Engineer: The target is a putative ADP-ribose pyrophosphatase from Entamoeba, possibly just one domain of it. The site spans strands, helices and loops, and the binder is a nanobody, with residues numbered sequentially along each chain.

The target sequence is: MEHHPLDSFKYCPKCGNNKFLIETFKSKKCSLCGFHYFYNPAAAVGVFILNERGELLVGKRSFEPAKNTLDLPGGFVDFGENGETAAIREIEEETGLQLEIKQLKYLFSLPNEYIFSGFKVSTMDMFFKCIVPNSLVKGKDDISELKWVDIKSLDPSLFGLQSISQAVKMFMKSFY

The starting nanobody is: EVQLVESGGGLVQAGGSLRLSCVASGINIENRLMAWYRQPPGNERDWVATIWGEETIYADSVKGRFTVSRDNAKNTLYLQMNSLEPEDTATYYCWDARNGIWGQGTLVTVSS

The predicted pose of the binder on its target:
């Protein structure tokens, strides 16, 4: 039997009962209190930001997984956000750019899986694009290694996260 | 072979308007990042405007006066220039970011 996505969830998180049992291929249900939990992929965003010179804004990952490889601005969608508002928030936090929703355009999405704290995290990654003048991007202390790179010579394998590398390949072929 | 051919330049009085065209061959411009640059006499080439899909951005010196657009059926990029000033005098170039290709340029002269 393959691993169940909730294998590590041995106790009911609502009542603490130790009969938190497999109900479907992606859910467990407590036999005592009836709490029924489904594991679903988290929503995440990534943004292709180009400038007037056709350069792509990239950052360097500060933490594992794939520390010190290239990354795109982005992150998880928070409660109460859609993909666009999450992308705007992540862009502002990481780059200082304050964008309006109308400046973002949805491109495509990709599934992703990775291990975080011993747990397999699944995401559905939504990718957006926007264009900003080169002069508007300022370094931030927590993202001090932001840089514009010439996309014509960019190697997608420099992106350590598989879904991001795959997204860059798709972007370079179809949307640039 | 990718080629960009600009046209529509000429002499115009201050306050006037011109529309520049850039006909592309060897590429489909629909989803490309395309731009207009200009080179004033005796100066370096300056960025004017960029279009990428439906998104446009402009240099501060031309915002509100210039509009970049494209006609996908004609594979042609346009620059509509209104309220022209003598400082807009330059050779205007079309540019395709993906291939790094420039057109030959079209001269715009704005007389006072």
């Amino acid at each position: 039997m393959e691993h169940h996505p909730l294998d590590s969830f041995k106790y009911c998180p609502k009542c603490g009962n130790n009969k938190f049992l497999i109900e479907t291929f992606k859910s467990k249900k407590c036999s005592l209190c009836g709490f029924h939990y489904f594991y679903n992929p988290a929503a995440a965003v990534g943004v292709f930001i180009l400038n007037e010179r056709g350069e792509l804004l990239v950052g360097k990952r500060s933490f594992e997984p794939a520390k010190n490889t290239l990354d795109l601005p982005g992150g998880f969608v928070d409660f109460g956000e859609n993909g666009e508002t999450a992308a705007i928030r992540e862009i502002e936090e990481e780059t200082g750019l304050q964008l309006e929703i109308k400046q973002l355009k949805y491109l495509f999405s990709l599934p992703n899986e990775y291990i975080f704290s011993g747990f397999k995290v699944s995401t559905m990654d939504m990718f957006f694009k926007c264009i900003v003048p080169n002069s508007l991007v300022k370094g931030k202390d927590d993202i001090s290694e932001l840089k514009w790179v010439d996309i014509k010579s960019l190697d997608p394998s420099l992106f350590g996260l598989q879904s991001i590398s795959q997204a860059v390949k798709m972007f370079m072929k179809s949307f640039y | 072979e990718v080629q960009l051919v600009e046209s529509g330049g000429g002499l115009v009085q201050a306050g006037g308007s011109l529309r520049l065209s850039c006909v592309a061959s060897g590429i489909n411009i629909e989803n490309r990042l395309m731009a207009w640059y200009r080179q004033p006499p005796g100066n370096e080439r300056d960025w004017v405007a960029t279009i990428w899909g439906e998104e446009t951005i402009y240099a501060d010196s031309v915002k509100g006066r210039f509009t970049v657009s494209r006609d996908n059926a004609k594979n042609t990029l346009y620059l509509q220039m209104n309220s022209l000033e003598p400082e807009d005098t330059a050779t205007y170039y079309c540019w395709d970011a993906r291939n790094g290709i420039w057109g030959q340029g079209t001269l715009v002269t704005v007389s006072s």

Analyst: All structures and shifts in binding here are computed, not measured. In the starting model, binder L33, T50, W52 and I57 gather around target I131, with W52 also reaching target L50, K129, C130, F171 and the backbone of F175. Binder W47 and W95 lie against target E52 and R53 respectively, while binder R98 meets the end of the target chain.

Engineer: Does N31→V in the binder's CDR1 weaken binding?

Analyst: No, predicted binding looks about the same. Asparagine and valine both just graze target S174, F175 and Y176, which may be why trading a polar side chain for a hydrophobic one matters little. Binder R98 gains a hydrogen bond to the backbone of target Y176, but the change is not kept.

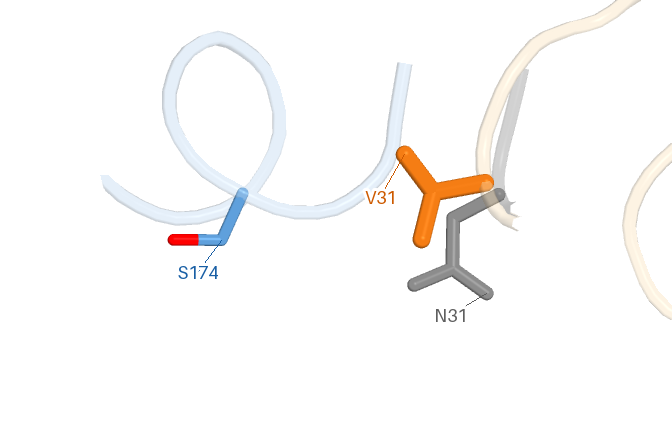
Binder N31→V beside target S174, with the old side chain gray, the new one orange and the target blue. Only one of the repeated predictions is pictured each time, with dashes for its possible hydrogen bonds; the discussion ignores those that don't recur across predictions.

Engineer: Tell me if L33→D, also in CDR1, compromises binding.

Analyst: Yes, predicted binding is badly compromised. Leucine rests against target L50, G54 and I131, whereas the aspartate candidate cannot be placed reliably. Burying a charge on that largely nonpolar patch would probably be costly.

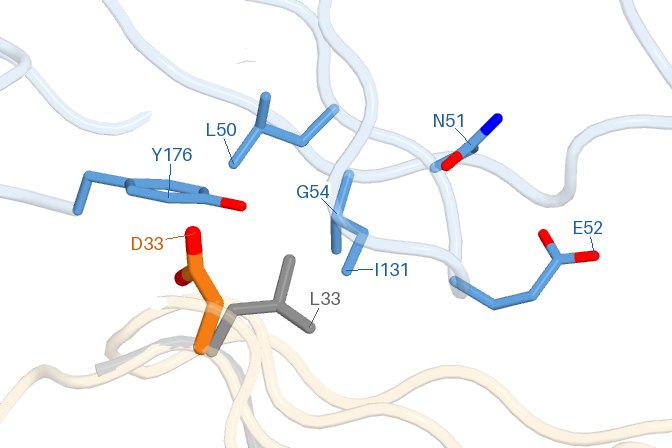
L33→D laid onto the earlier pose, with target L50, G54 and I131.

Engineer: Rate E55→Y in CDR2: helps, hurts, or neutral?

Analyst: It hurts, and the predicted loss is large. The binder's glutamate lies against target Q103, and with tyrosine no dependable complex emerges. The bulky, rigid ring may not fit there, though no contacts confirm that.

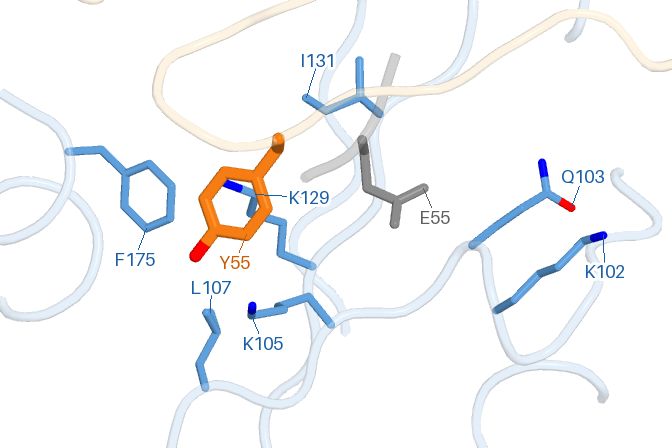
Binder E55→Y with target Q103, K105, K129 and I131.

Engineer: What is the net effect of putting A35→R into CDR1 of the best design so far?

Analyst: A large net loss in predicted binding. Alanine makes no lasting contact with the target, and the arginine candidate has no clear binding position. Lost contacts cannot explain this, but a long, charged side chain might crowd the interface or disturb the nanobody itself.

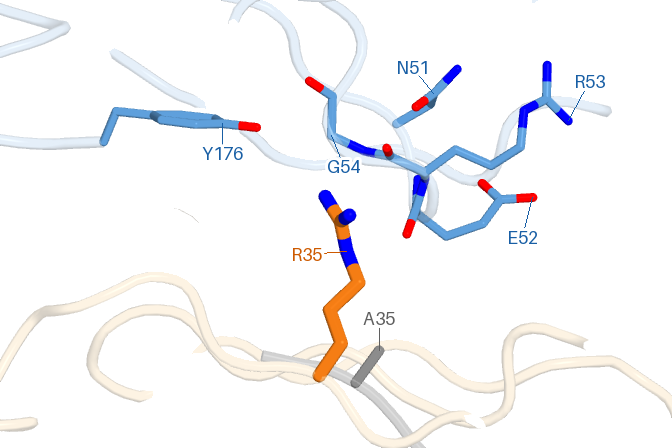
A35→R with target E52, R53 and G54.

Engineer: Describe the binding consequence of A97→S, in CDR3.

Analyst: Decline, as predicted. Alanine lightly brushes target G54, K152 and Y176, while serine leaves the docking uncertain. Its hydroxyl may be partly shielded from water without finding a partner.

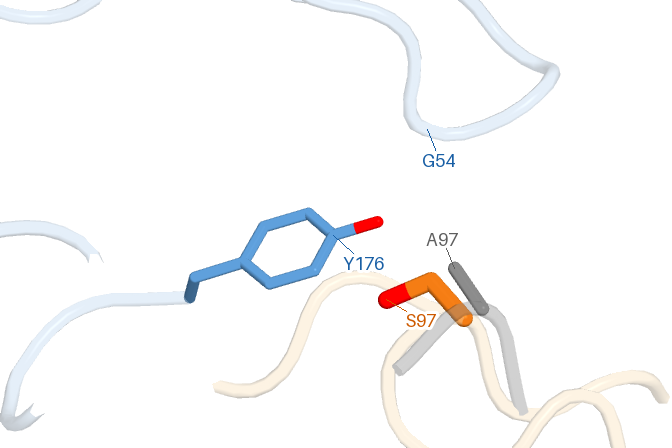
A97→S overlaid on the earlier pose, near target G54 and Y176.

Engineer: Does A97→G weaken binding?

Analyst: Yes, it is predicted to. Glycine removes the methyl group that skims target G54, K152 and Y176, and again no trustworthy arrangement results. That small contact may matter, or glycine may make the loop too flexible.

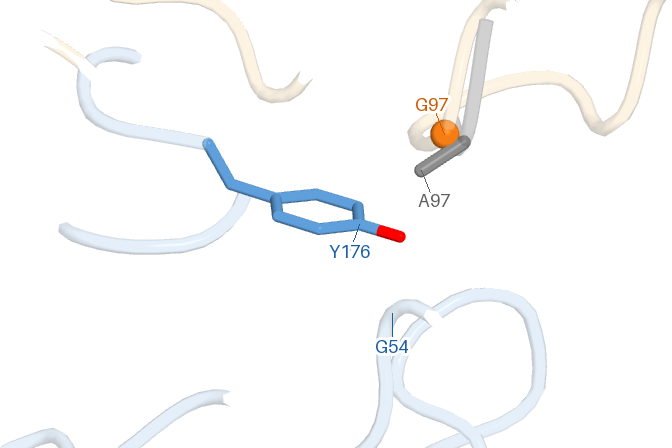
A97→G with target G54 and Y176.

Engineer: Tell me whether L33→V compromises binding.

Analyst: Yes, severely, in the prediction. Leucine's fit against target L50, G54 and I131 gives way to an unresolved complex. Valine is hydrophobic too, but shorter and branched nearer the backbone, so nonpolar character alone seems insufficient.

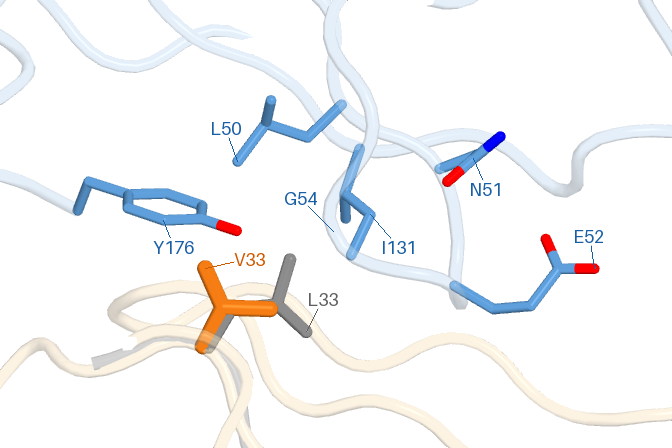
L33→V placed on the earlier pose, among target L50, G54 and I131.

Engineer: How would you rate A97→E: helpful, harmful, or neutral?

Analyst: Harmful, with a large computed loss. Alanine's light contacts include target K152, which could in principle pair with glutamate, yet this candidate finds no convincing placement. Together with serine and glycine, it suggests that the spot suits a small nonpolar side chain.

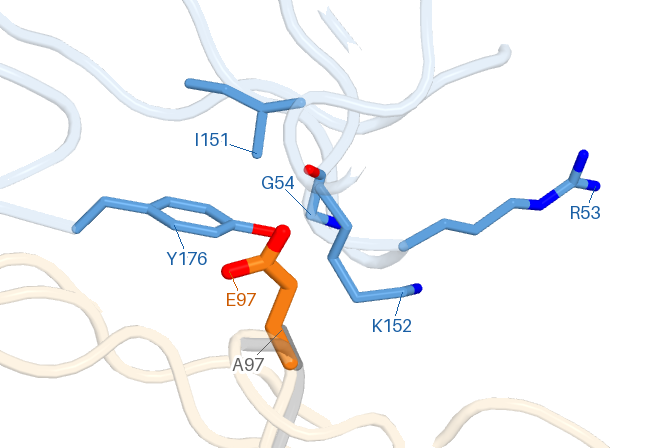
A97→E laid onto the earlier pose, with target G54, K152 and Y176.

Engineer: What is the net effect when the best design so far takes L33→F?

Analyst: A steep net loss in modelled binding. Phenylalanine gives no reliable counterpart to leucine's contacts with target L50, G54 and I131. Since smaller, larger and charged replacements all fare poorly, the patch probably selects for shape as well as hydrophobicity.

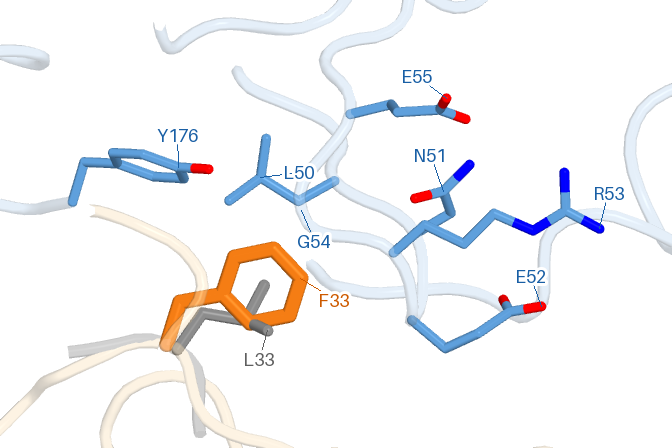
L33→F superimposed on the earlier pose, near target L50, G54 and Y176.

Engineer: Give me a verdict on the consequence of binder T50→L, in CDR2.

Analyst: Decline, and a large one in the prediction. Threonine sits against target E52 and I131, but with leucine the binder's position becomes uncertain. The space may be too tight for the bigger side chain.

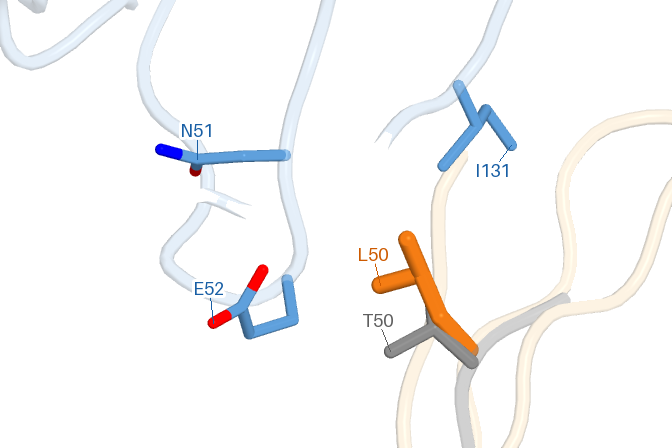
Binder T50→L with target N51, E52 and I131.

Engineer: Does R32→L in CDR1 weaken binding?

Analyst: Yes, predicted binding drops sharply. Arginine only grazes target Y176, yet the leucine candidate has no well-defined complex. So faint a contact does not explain so large a loss.

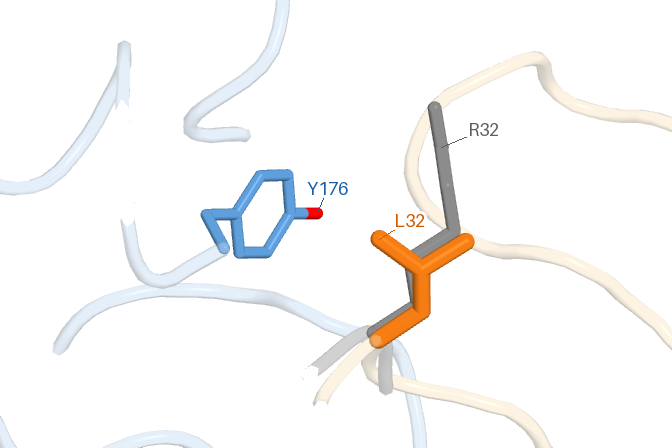
R32→L overlaid on the earlier pose, beside target Y176.

Engineer: Tell me if R98→D in CDR3 compromises binding.

Analyst: Yes, it is expected to do so heavily. Arginine hydrogen-bonds to the backbone of target M172 and lies against target Y176, while aspartate yields no credible docking. It is much shorter and cannot donate a side-chain hydrogen bond to a backbone carbonyl, which plausibly costs both interactions.

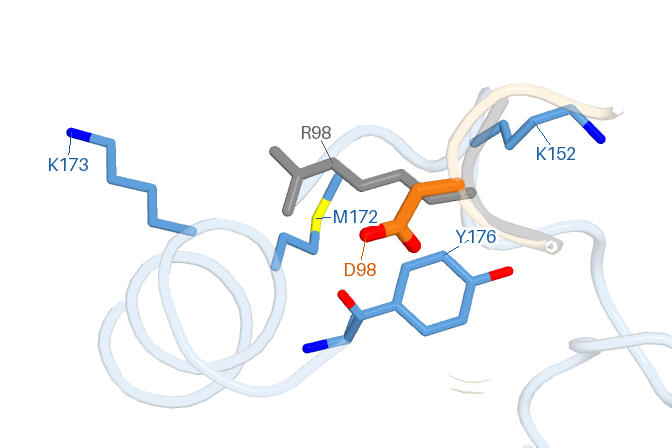
R98→D placed on the earlier pose, with target M172, K173 and Y176.

Engineer: Rate binder T50→S: helps, hurts, or neutral?

Analyst: Roughly neutral for predicted binding, but the binder docks differently. Threonine contacts target E52 and I131, whereas serine just brushes target L158. The similar outcome therefore does not show that serine can do threonine's job at the original site. The starting nanobody remains the best design so far.

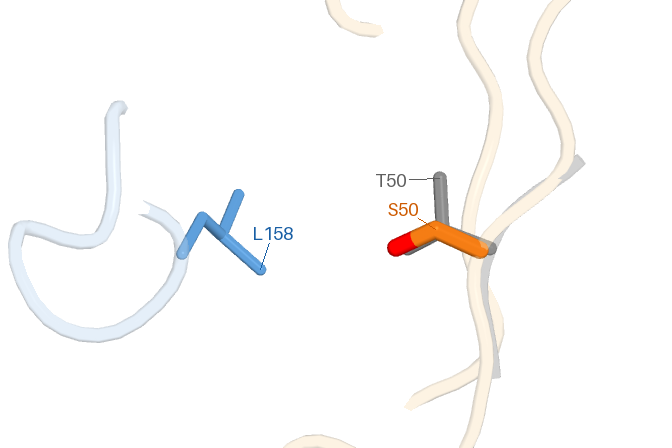
T50→S near target L158, with the old binder laid onto the new pose.

Engineer: What is the net effect of altering that design with R98→S?

Analyst: A large net loss in computed binding. Arginine's hold on target M172 and Y176 is replaced by no dependable arrangement. Serine is uncharged, so the aspartate result probably reflects more than negative charge: both lack arginine's reach and its guanidinium group.

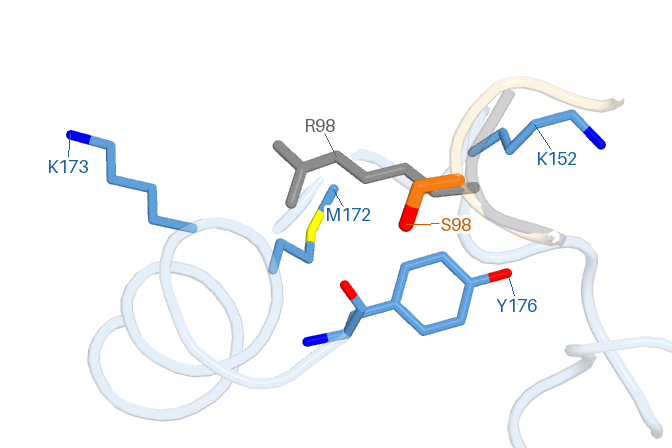
R98→S laid onto the earlier pose, near target M172, K173 and Y176.

Engineer: Sum up the consequence of I57→L, in CDR2.

Analyst: None, or nearly none, in the prediction. Leucine covers the same target residues as isoleucine: E52, I131, V132 and P133. Binder T50 gains a hydrogen bond to the backbone of target E52, while binder L33 loses its contact with target I131 and binder R98 its bond to target M172. These shifts may roughly cancel, and the change is not carried forward.

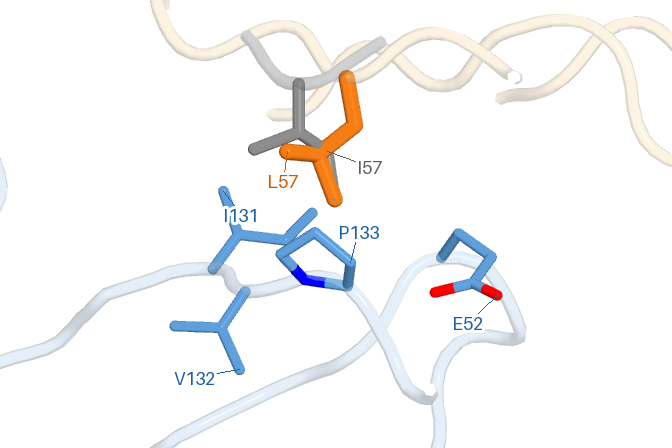
I57→L with target E52, I131, V132 and P133.

Engineer: Does binder E55→Q weaken binding?

Analyst: No, it strengthens predicted binding, and this candidate becomes the best design so far. Glutamate simply rests against target Q103. Glutamine hydrogen-bonds to that residue's backbone and also lies against target C130 and I131. It keeps glutamate's size, unlike tyrosine, but drops the charge and adds a hydrogen-bond donor, which probably lets it settle closer to the strand.

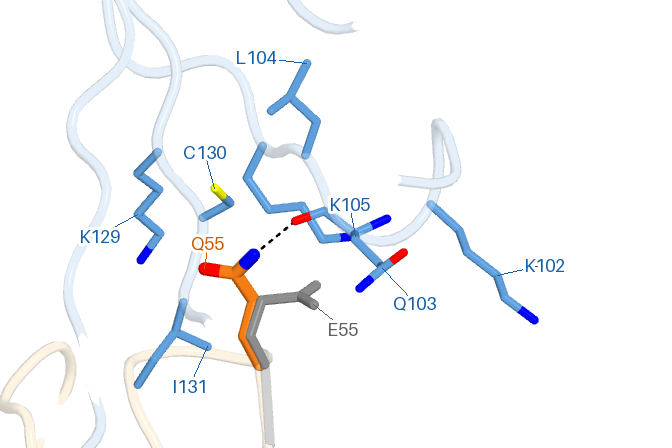
Binder E55→Q with target Q103, C130 and I131.

Engineer: With Q55 in place, tell me if G100→D in CDR3 compromises binding.

Analyst: It doesn't; predicted binding improves, and the change is kept. Glycine has no consistent target contact, while aspartate lightly touches target K152, and binder W52 gains a contact with target Y176. Attraction to the lysine or a less flexible loop might contribute, but no salt bridge to D100 appears, so the explanation is tentative.

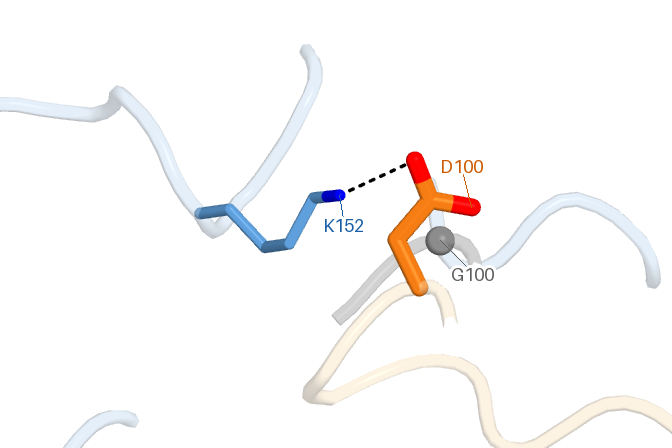
G100→D beside target K152.

Engineer: On the design carrying Q55 and D100, rate Q55→L: helps, hurts, or neutral?

Analyst: It helps predicted binding, and leucine is kept. Glutamine's hydrogen bond to the backbone of target Q103 goes, but leucine nestles against target Q103, K105, K129, C130 and I131. Binder W52 gains a backbone hydrogen bond to target K129, while binder T50 loses its contact with target E52. Lysines have long hydrocarbon stems beneath their charged tips, so this polar-looking neighborhood may reward nonpolar packing more than the hydrogen bond, provided the side chain is more compact than tyrosine.

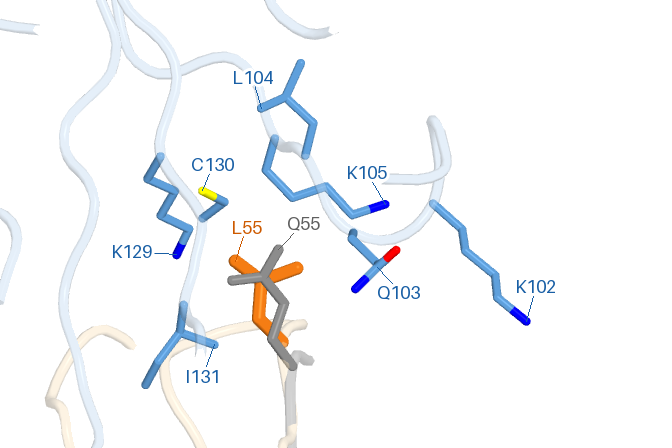
Q55→L with target Q103, K105, K129, C130 and I131.

Engineer: Which design is best overall?

Analyst: The one carrying E55→L and G100→D relative to the start. Its predicted binding is far better, and its interface is modelled with confidence. In that model, binder E54 also lies against target K105 and forms a salt bridge with target K129, and binder R98 hydrogen-bonds to the backbones of target M172 and K173.

Its sequence is: EVQLVESGGGLVQAGGSLRLSCVASGINIENRLMAWYRQPPGNERDWVATIWGELTIYADSVKGRFTVSRDNAKNTLYLQMNSLEPEDTATYYCWDARNDIWGQGTLVTVSS

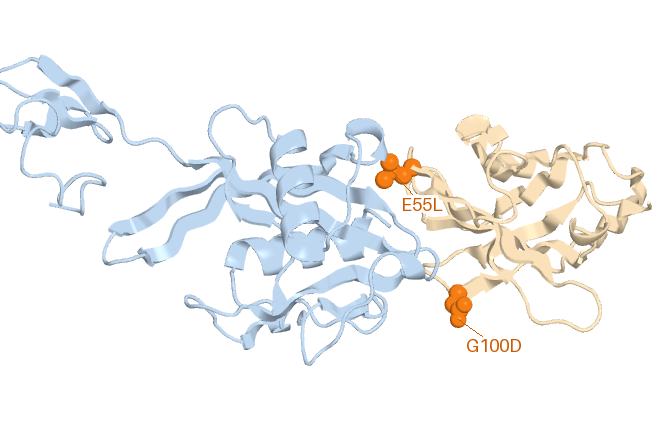
The whole final complex, with the target pale blue, the binder pale orange and the side chains from E55→L and G100→D as orange spheres.

Engineer: So what does this target want from a binder?

Analyst: The predictions favor closely fitted hydrophobic side chains around target L50 and I131. On the binder, that means leucine at 33, isoleucine or leucine at 57, and a medium-sized uncharged residue at 55, where leucine does better than glutamine. Threonine at 50 suits this pose. Binder W52 spans the center of the site, with W47, E54 and W95 contributing around it, although no candidate tests those positions.

Toward target K152 and the end of the target chain, the predictions favor alanine at binder position 97, arginine at 98 to reach the backbone, and aspartate at 100. They argue against shrinking, enlarging or charging binder L33, putting short polar residues at 98, or using serine, glycine or glutamate at 97. They also disfavor arginine at 35, leucine at 32 or 50, and tyrosine at 55. Binder R32, A35 and A97 suggest a wider caution: a residue that hardly meets the target is not necessarily free to change.